The binder covers a largely acidic surface on the head-tail adaptor of bacteriophage SPP1, where aspartate-rich loops flank strands bearing valine and tyrosine side chains. It is a 118-residue nanobody, numbered sequentially along the chain rather than by an antibody scheme.

Target sequence: MLVQLLFSIFIKIIKTKQIMAKKTFKDTDGTSFQDVVITTSVANLTKIFGEPDNNNTGEDKVNFVWDMETDEGNVFTIYDWKVGRPLDLDEPVEWHIGARSRSIASDASYEILRELGNLFD

Starting binder: QVQLVESGGGLVQAGGSLRLSCAASRSGVSLILMGWYRQAPGKQRELVADITSSGRTNYADSVKGRFTIARDNAKNTAYLQMNSLKPEDTAVYYCNARRKSPPYSRLWGQGTQVTVSS

Co-folded model of the target and the binder:
């Protein structure tokens, strides 16, 4: 009984911490677009991952950038591309996933989509 | 290869001032954001201030009214004027910048120690 309860609590703790992308301060140099995109709003990504680099002027080819890592510690970026105007925080945007490989970008998209699904529970 | 060169840290008494500088090692690099994060022992790295190439600034609540960020786009240099320093401002201050061209990678400086004694 007690061992089974402790095991259940331990599994819960592991599940809540295991598969989760997070913001990183690791170097993201060498990443590039890997043909992986996610559609959501700035507001949703901010709720999940916190504040991005905010360059929301429409003057550059990117308005927002998150520097991220997968739960395995592999770096990736989330950024908008060539929108040409400032973004409303609630509008849907097609986000580019930058990474050092397609495999990392695919892992990242899975982790992002799971967090988005959890947000709307 | 582009590096950020930081200067201006050191030891200062509470109430004092310091001015941090951060310059890109090459003049031909275009940067969209420049700024500082800081990290005290045992704490997470946190944003202090940043500034866009158009001059729009953002400050952490803990430094508003005391710190001022500015940049010189021609020199690819940012400056952080830190006034009314408090012991809780003690940290390693990391300059950072966002490259303007794909892949929009972030550059980090090596950090400069700021120590505020009471």
């Amino acid at each position: 009984m007690l061992v089974q309860l402790l095991f259940s609590i331990f599994i819960k703790i592991i599940k809540t911490k295991q598969i989760m992308a997070k913001k990183t301060f690791k170097d993201t140099d060498g990443t590039s677009f890997q043909d992986v995109v996610i559609t959501t709003s700035v507001a949703n990504l901010t709720k999940i991952f916190g504040e991005p680099d905010n360059n929301n002027t429409g003057e550059d080819k990117v308005n927002f950038v998150w520097d991220m890592e997968t739960d395995e510690g592999n770096v990736f970026t989330i950024y908008d591309w060539k929108v040409g105007r400032p973004l409303d925080l609630d509008e849907p945007v097609e986000w580019h996933i930058g990474a050092r490989s397609r495999s990392i970008a695919s892992d990242a998209s899975y982790e992002i989509l799971r967090e988005l699904g959890n947000l709307f529970d | 290869q582009v590096q950020l060169v930081e200067s201006g840290g050191g030891l200062v008494q509470a109430g004092g001032s310091l001015r941090l500088s951060c310059a890109a090692s090459r003049s031909g690099v275009s940067l969209i954001l420049m700024g500082w994060y800081r990290q005290a022992p045992g704490k997470q790295r946190e944003l202090v201030a940043d500034i866009t190439s158009s001059g729009r600034t953002n400050y952490a609540d803990s430094v508003k009214g005391r710190f001022t960020i500015a940049r010189d786009n021609a020199k690819n240099t940012a400056y952080l004027q830190m006034n009314s320093l408090k012991p809780e401002d003690t940290a390693v201050y990391y300059c950072n910048a966002r490259r303007k061209s794909p892949p929009y990678s972030r550059l980090w400086g090596q950090g400069t120690q700021v120590t505020v004694s009471s």

At the start, the binder's CDR3 loop supplies the salt bridges, CDR1 and CDR2 meet the target from Asp53 to Asp60, and framework residues cover target Phe25. All structures and effects here come from computation, not from experiment. Each mutant is built on the running best, initially the starting binder, and every mutation is in the binder.

## Mutant 1

From what the model says, glycine in place of Ser54, phenylalanine in place of Tyr104 and threonine in place of Arg106 likely diminish binding. No reliable pose emerges. In CDR3, Arg106 pairs with target Asp53 and Asp67, and neutral threonine cannot form those salt bridges. That is a plausible cost, though the mutations are not separated.

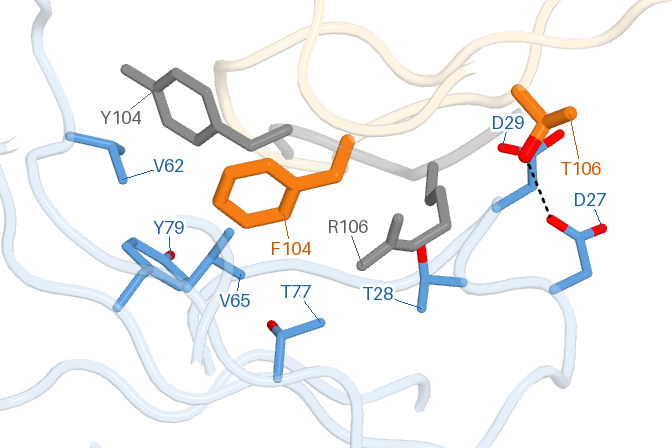
Phe104 and Thr106 with target Asp29, Val62 and Tyr79, showing old side chains in gray, new ones in orange and target residues in blue. These views use one predicted model apiece and draw its polar contacts as dashes; the discussion ignores those that don't recur across predictions.

## Mutant 2

Aspartate in place of Ser54, histidine in place of Ser105 and threonine in place of Arg106 are expected to lower affinity. The complex is too uncertain to read. Arg106's charge is again gone, while CDR2's Ser54, which grazes target Thr57 and Glu59, becomes an acid that Glu59 may repel.

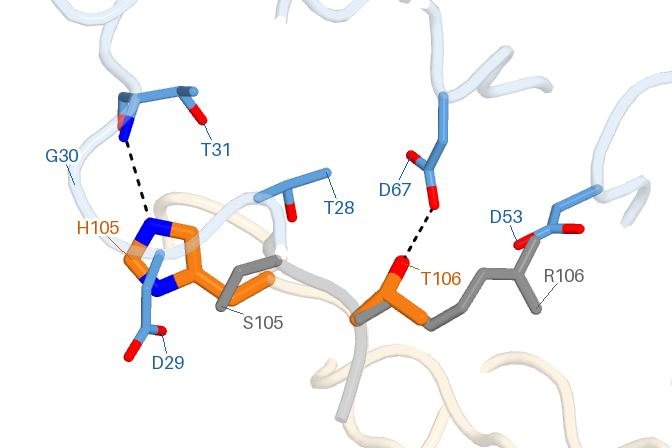
His105 and Thr106 with target Asp29, Asp53 and Asp67.

## Mutant 3

Next come valine in place of Arg56 and proline in place of Arg98. Predicted call: reduced binding, with no dependable pose. Arg56 in CDR2 hydrogen-bonds to target Asn54, and Arg98 in CDR3 bridges target Asp53 and Asp67 while resting on Val65. Neither replacement side chain offers a charge or a hydrogen bond.

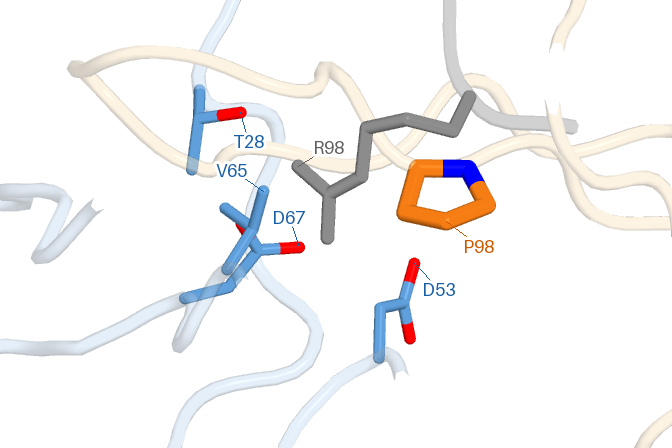
Pro98, overlaid on the earlier pose, with target Asp53, Val65 and Asp67.

## Mutant 4

With lysine in place of Arg56, proline in place of Lys100 and valine in place of Tyr104, predicted binding is far worse than that of the running best. Placement is unclear. Proline cannot keep Lys100's salt bridge to target Asp60, and valine is probably too small to cover target Val62 and Trp81 as tyrosine does.

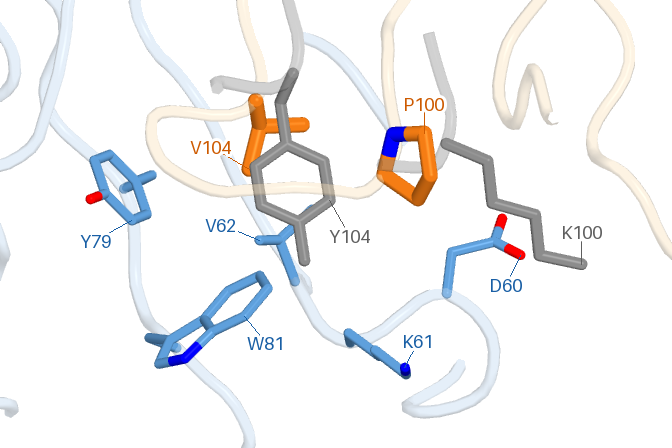
Val104 and Pro100 with target Asp60, Val62 and Trp81.

## Mutant 5

With phenylalanine in place of Tyr104 and aspartate in place of Ser105, binding drops sharply, per the model, which finds no convincing pose. Phenylalanine keeps the ring and loses only a hydroxyl. Ser105 hydrogen-bonds to target Asp29, so an acid here could turn attraction into repulsion.

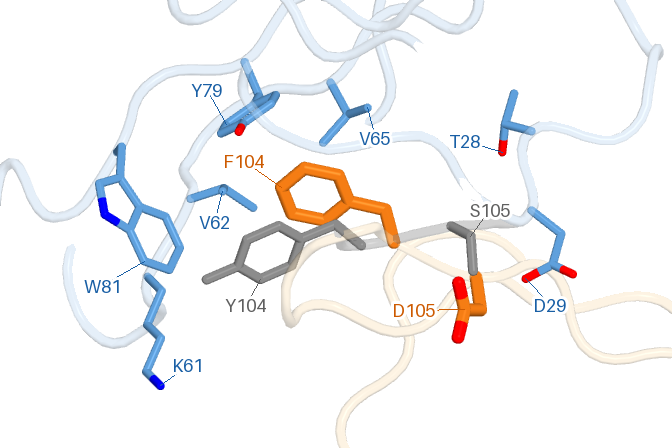
Phe104 and Asp105 with target Asp29, Val62 and Trp81.

## Mutant 6

The model suggests that tryptophan in place of Arg56 and isoleucine in place of Arg98 greatly diminish binding. The pose is unresolved. Two positive charges give way to hydrophobic groups, which seem ill suited to target Asn54, Asp53 and Asp67.

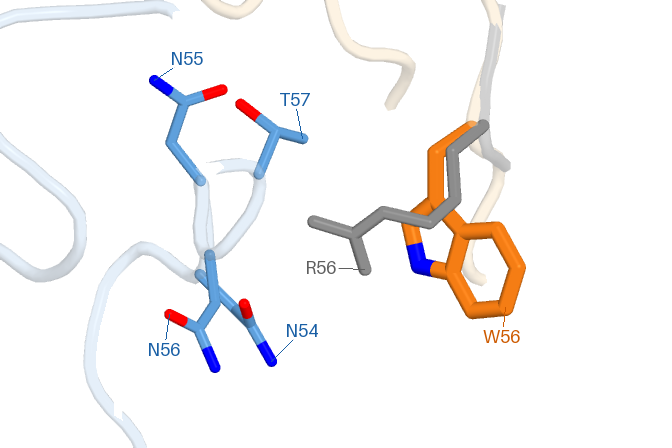
Trp56, overlaid on the earlier pose, with target Asn54 and Asn55.

## Mutant 7

Glutamate in place of Arg98, histidine in place of Pro103 and glutamate in place of Ser105 are expected to lower affinity greatly. No trustworthy complex results. In the starting pose, one new acid would face target Asp53 and Asp67 and the other Asp29, so repulsion is plausible. Pro103's packing against target Thr31 may also suffer.

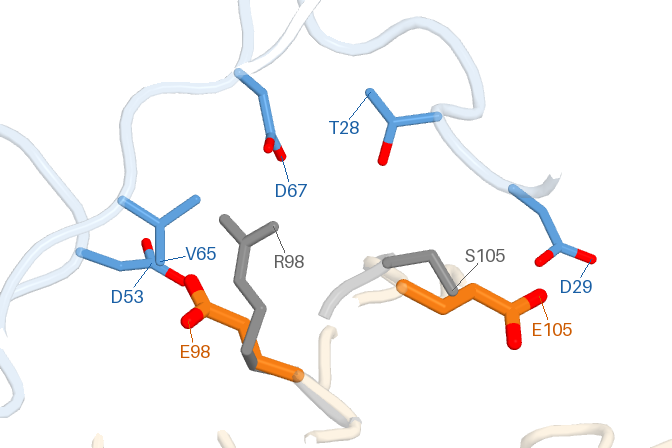
Glu98 and Glu105, overlaid on the earlier pose, with target Asp29, Asp53 and Asp67.

## Mutant 8

Here the only mutation is proline in place of Arg98. Predicted call: greatly reduced binding, without a settled pose. Proline both removes the salt bridges to target Asp53 and Asp67 and constrains the backbone, and either could matter. The contacts do not explain why mutant 3, which also carries it, falls less.

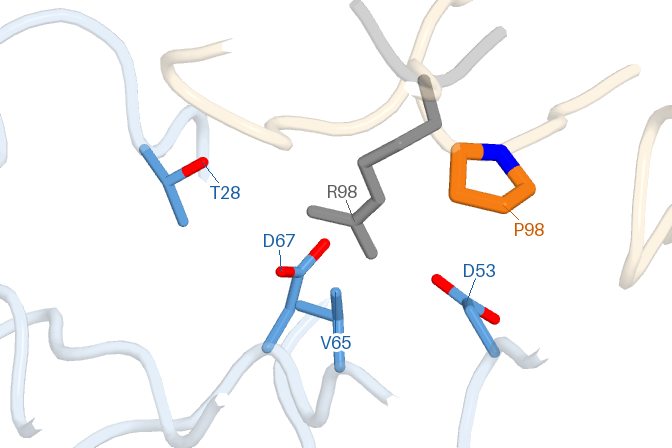
Pro98 with target Asp53, Val65 and Asp67.

## Mutant 9

With tyrosine in place of Ser105, modelled binding is worse than that of the running best. The binder cannot be placed with certainty. Serine sits directly against target Asp29, and there may be too little room for a large ring.

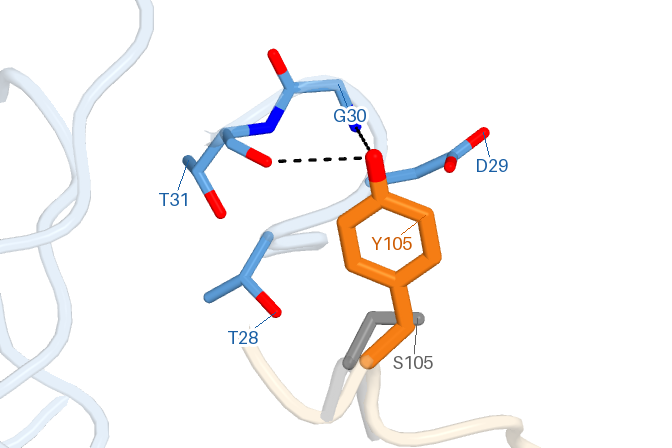
Tyr105 with target Thr28, Asp29 and Thr31.

## Mutant 10

With tyrosine in place of Ile32, alanine in place of Arg56 and aspartate in place of Ser105, binding drops steeply, per the model, and the pose is undetermined. Tyrosine adds bulk where CDR1 meets target Asn55 and Asp60, and alanine forfeits the hydrogen bonds to target Asn54. An acid again replaces the serine beside target Asp29. Any of these could contribute.

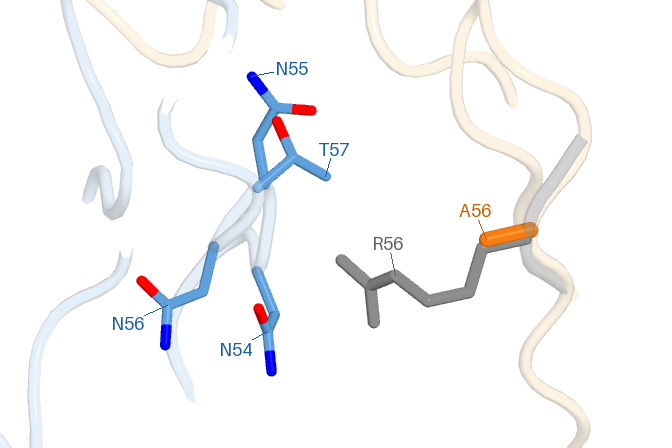
Ala56, overlaid on the earlier pose, with target Asn54 and Asn55.

## Mutant 11

From what the model says, lysine in place of Arg56 and alanine in place of Pro103 likely leave binding about the same. The pose shifts. Lys56 trades the hydrogen bonds to target Asn54 for a salt bridge with Glu59. Ala103 keeps target Thr31, adds Ser32 and Tyr79, and hydrogen-bonds through its backbone to Thr77.

Binder Arg99 gains a salt bridge to target Asp29, but Lys100 loses its bridge to Asp60, and CDR1 loses packing. Gains and losses appear to cancel, and the starting binder remains the running best.

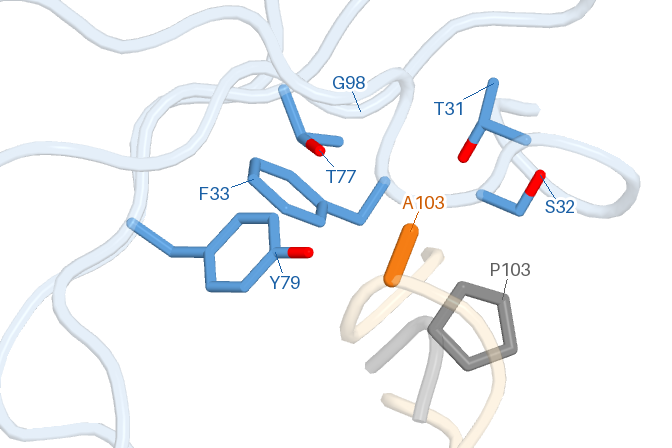
Ala103 with target Thr31, Ser32, Thr77 and Tyr79.

## Mutant 12

Asparagine in place of Arg56, lysine in place of Arg98 and glycine in place of Ser105 are expected to lower affinity. No clear pose is found. Lysine keeps the charge but may span target Asp53 and Asp67 less well than arginine's forked tip. The other mutations could equally be responsible.

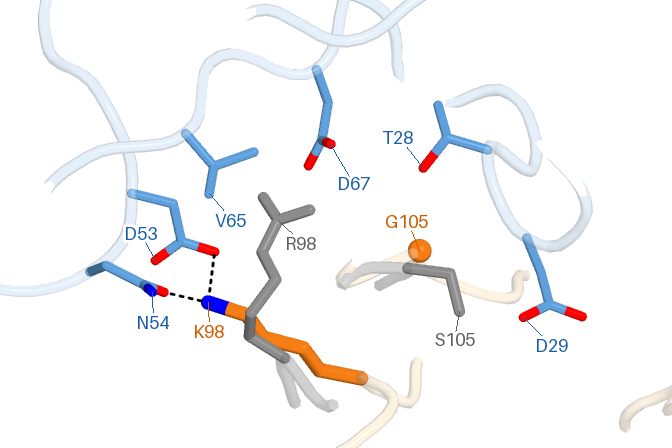
Lys98 and Gly105 with target Asp29, Asp53 and Asp67.

## Mutant 13

This mutant has tyrosine in place of Leu33, arginine in place of Tyr104 and glycine in place of Arg106. Predicted call: much weaker binding, with an unreliable pose. Glycine gives up the salt bridges to target Asp53 and Asp67, tyrosine may crowd Asp53, and arginine brings charge to the hydrophobic Val62 and Trp81.

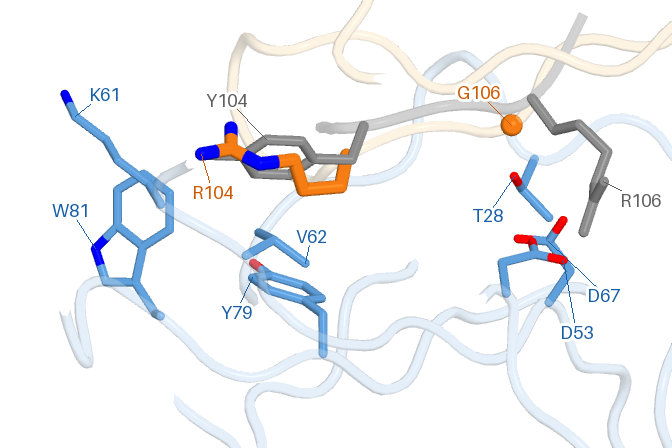
Arg104 and Gly106 with target Asp53, Val62, Asp67 and Trp81.

## Mutant 14

With leucine in place of Ile32, phenylalanine in place of Thr52 and tryptophan in place of Tyr104, predicted binding is better than that of the running best. Trp104 retains target Val62 and Trp81 and extends to Lys61, Val65 and Tyr79. In CDR2, Phe52 lies against target Asn55, which threonine only brushes, while Leu32 makes lighter contact than isoleucine.

Binder Arg99 gains a salt bridge to target Asp29, and Lys100 loses its bridge to Asp60. Broader aromatic packing may explain the gain, though no mutation is isolated. All three carry forward.

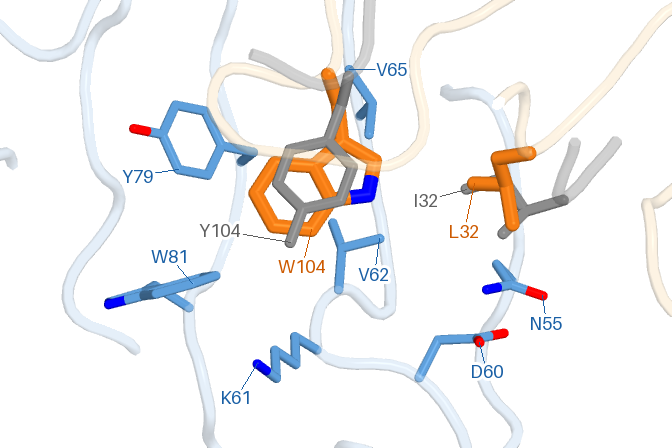
Trp104 and Leu32 with target Asn55, Val62, Tyr79 and Trp81.

## Mutant 15

With asparagine in place of Ser105, binding drops, per the model. Asparagine keeps the hydrogen bond to target Asp29 and adds one to the Thr28 backbone. However, binder Arg99 loses its salt bridge to Asp29, and Pro102 leaves target Tyr79. The larger side chain may gain its extra bond at its neighbors' expense.

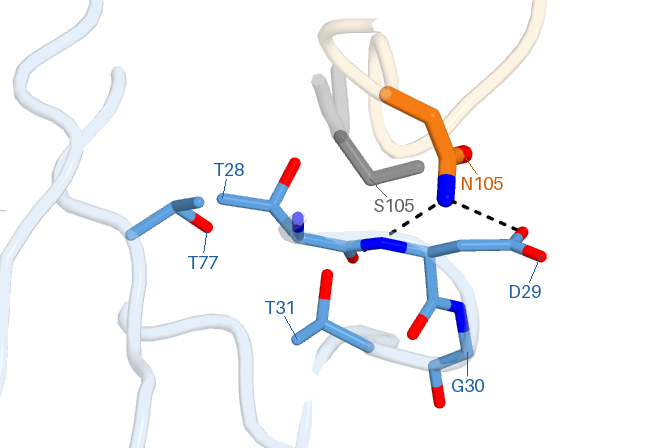
Asn105 with target Thr28 and Asp29.

## Mutant 16

The model suggests that glutamate in place of Lys100 and glycine in place of Ser105 greatly enhance binding. Lys100 by now only skims target Asp60, whereas glutamate forms a salt bridge with the adjacent Lys61. Even this acidic surface has a positive charge to pair with.

Glycine gives up the hydrogen bond to target Asp29 but may let the loop settle. Binder Tyr37 gains a hydrogen bond to target Asp53, and Phe52 reaches Asp60, while Trp104 leaves Trp81. Both mutations carry forward, their separate contributions unknown.

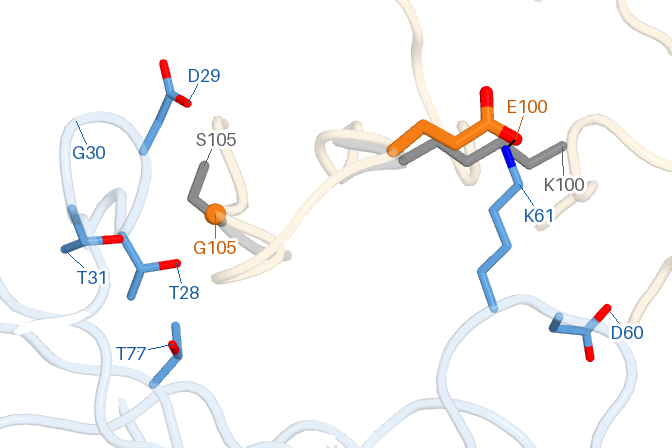
Gly105 and Glu100 with target Asp29, Asp60 and Lys61.

## Mutant 17

Aspartate in place of Glu100 and histidine in place of Pro103 are expected to lower affinity greatly. The shorter acid holds no lasting contact, so the bridge to target Lys61 disappears. Pro103 fits against target Thr31, Ser32, Tyr79 and Gly98, with a backbone hydrogen bond to Thr77, whereas histidine only grazes Gly30 and Thr31. Either loss could account for the fall.

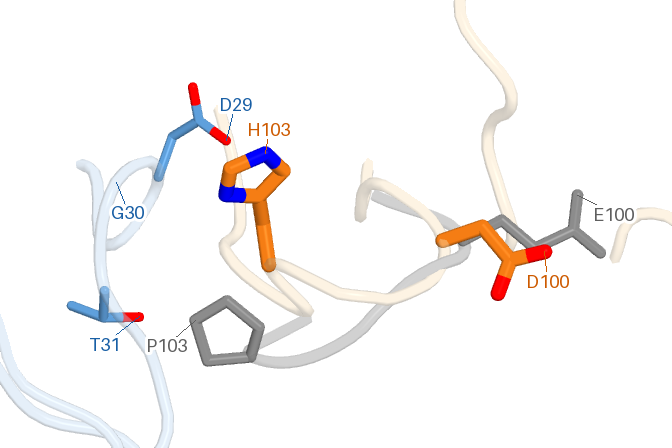
His103 and Asp100, with the earlier binder overlaid on the new pose, and target Asp29, Gly30 and Thr31.

## Mutant 18

Next are proline in place of Glu100 and proline in place of Leu107. Predicted call: greatly reduced binding, with no credible pose. The acid that pairs with target Lys61 and the leucine that rests on target Asp29 are both removed. The added prolines may also distort CDR3.

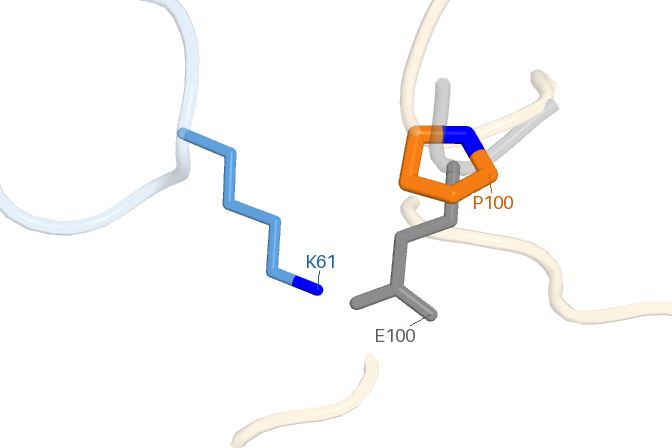
Pro100, overlaid on the earlier pose, with target Lys61.

## Mutant 19

With aspartate in place of Pro102, modelled binding is better than that of the running best. Proline lies against target Tyr79 and Trp81, yet aspartate has no persistent target contact. The loop rearranges: binder Pro103 now meets target Lys61, Val62 and Trp81, and Trp104 meets Thr31, Tyr79 and Trp81.

Binder Glu100 ends up near the like charge of target Asp60, and Tyr37 loses its hydrogen bond. The contacts do not clearly explain the gain, though removing proline may free the loop to fit better. The mutation is kept.

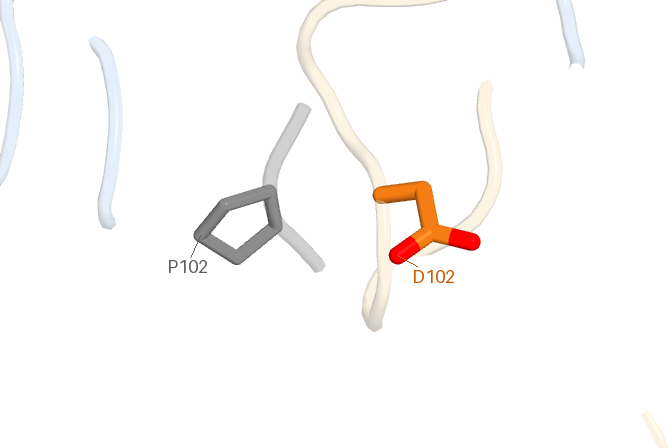
Asp102, with the earlier binder overlaid on the new pose and no target residue close enough to draw.

## What the predictions favor

Mutant 19 is the best overall, with a confidently modelled interface and predicted binding far better than the start. It carries Leu32, Phe52, Glu100, Asp102, Trp104 and Gly105.

Final binder: QVQLVESGGGLVQAGGSLRLSCAASRSGVSLLLMGWYRQAPGKQRELVADIFSSGRTNYADSVKGRFTIARDNAKNTAYLQMNSLKPEDTAVYYCNARRESDPWGRLWGQGTQVTVSS

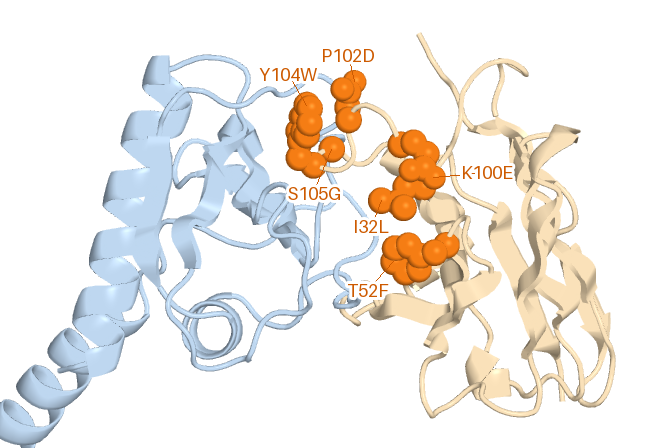
The whole final complex, with the target pale blue, the binder pale orange and side chains that differ from the start as orange spheres.

The predictions favor binder arginines at 98 and 106 for target Asp53 and Asp67, and at 99 for Asp29. Binder Arg56 supplies hydrogen bonds to target Asn54 and Asn55, though lysine is tolerated in one shifted pose. Binder Tyr37, Arg45 and Trp108 cover target Phe25, but none is varied.

Among the binder's other positions, the favored combination has phenylalanine at 52 against target Asn55, proline at 103 and tryptophan at 104 over the hydrophobic patch around target Trp81, and a very small residue at 105. Aspartate at 102 seems to help indirectly. Glutamate at 100 belongs to the favored set, although its bridge to target Lys61 is absent from the final pose.

The predictions argue against replacing binder Arg98 or Arg106, placing bulky or acidic side chains at 105, and introducing proline at 98, 100 or 107. Most of these warnings rest on combined mutations with uncertain poses. Only proline at 98 and tyrosine or asparagine at 105 are predicted to weaken binding on their own.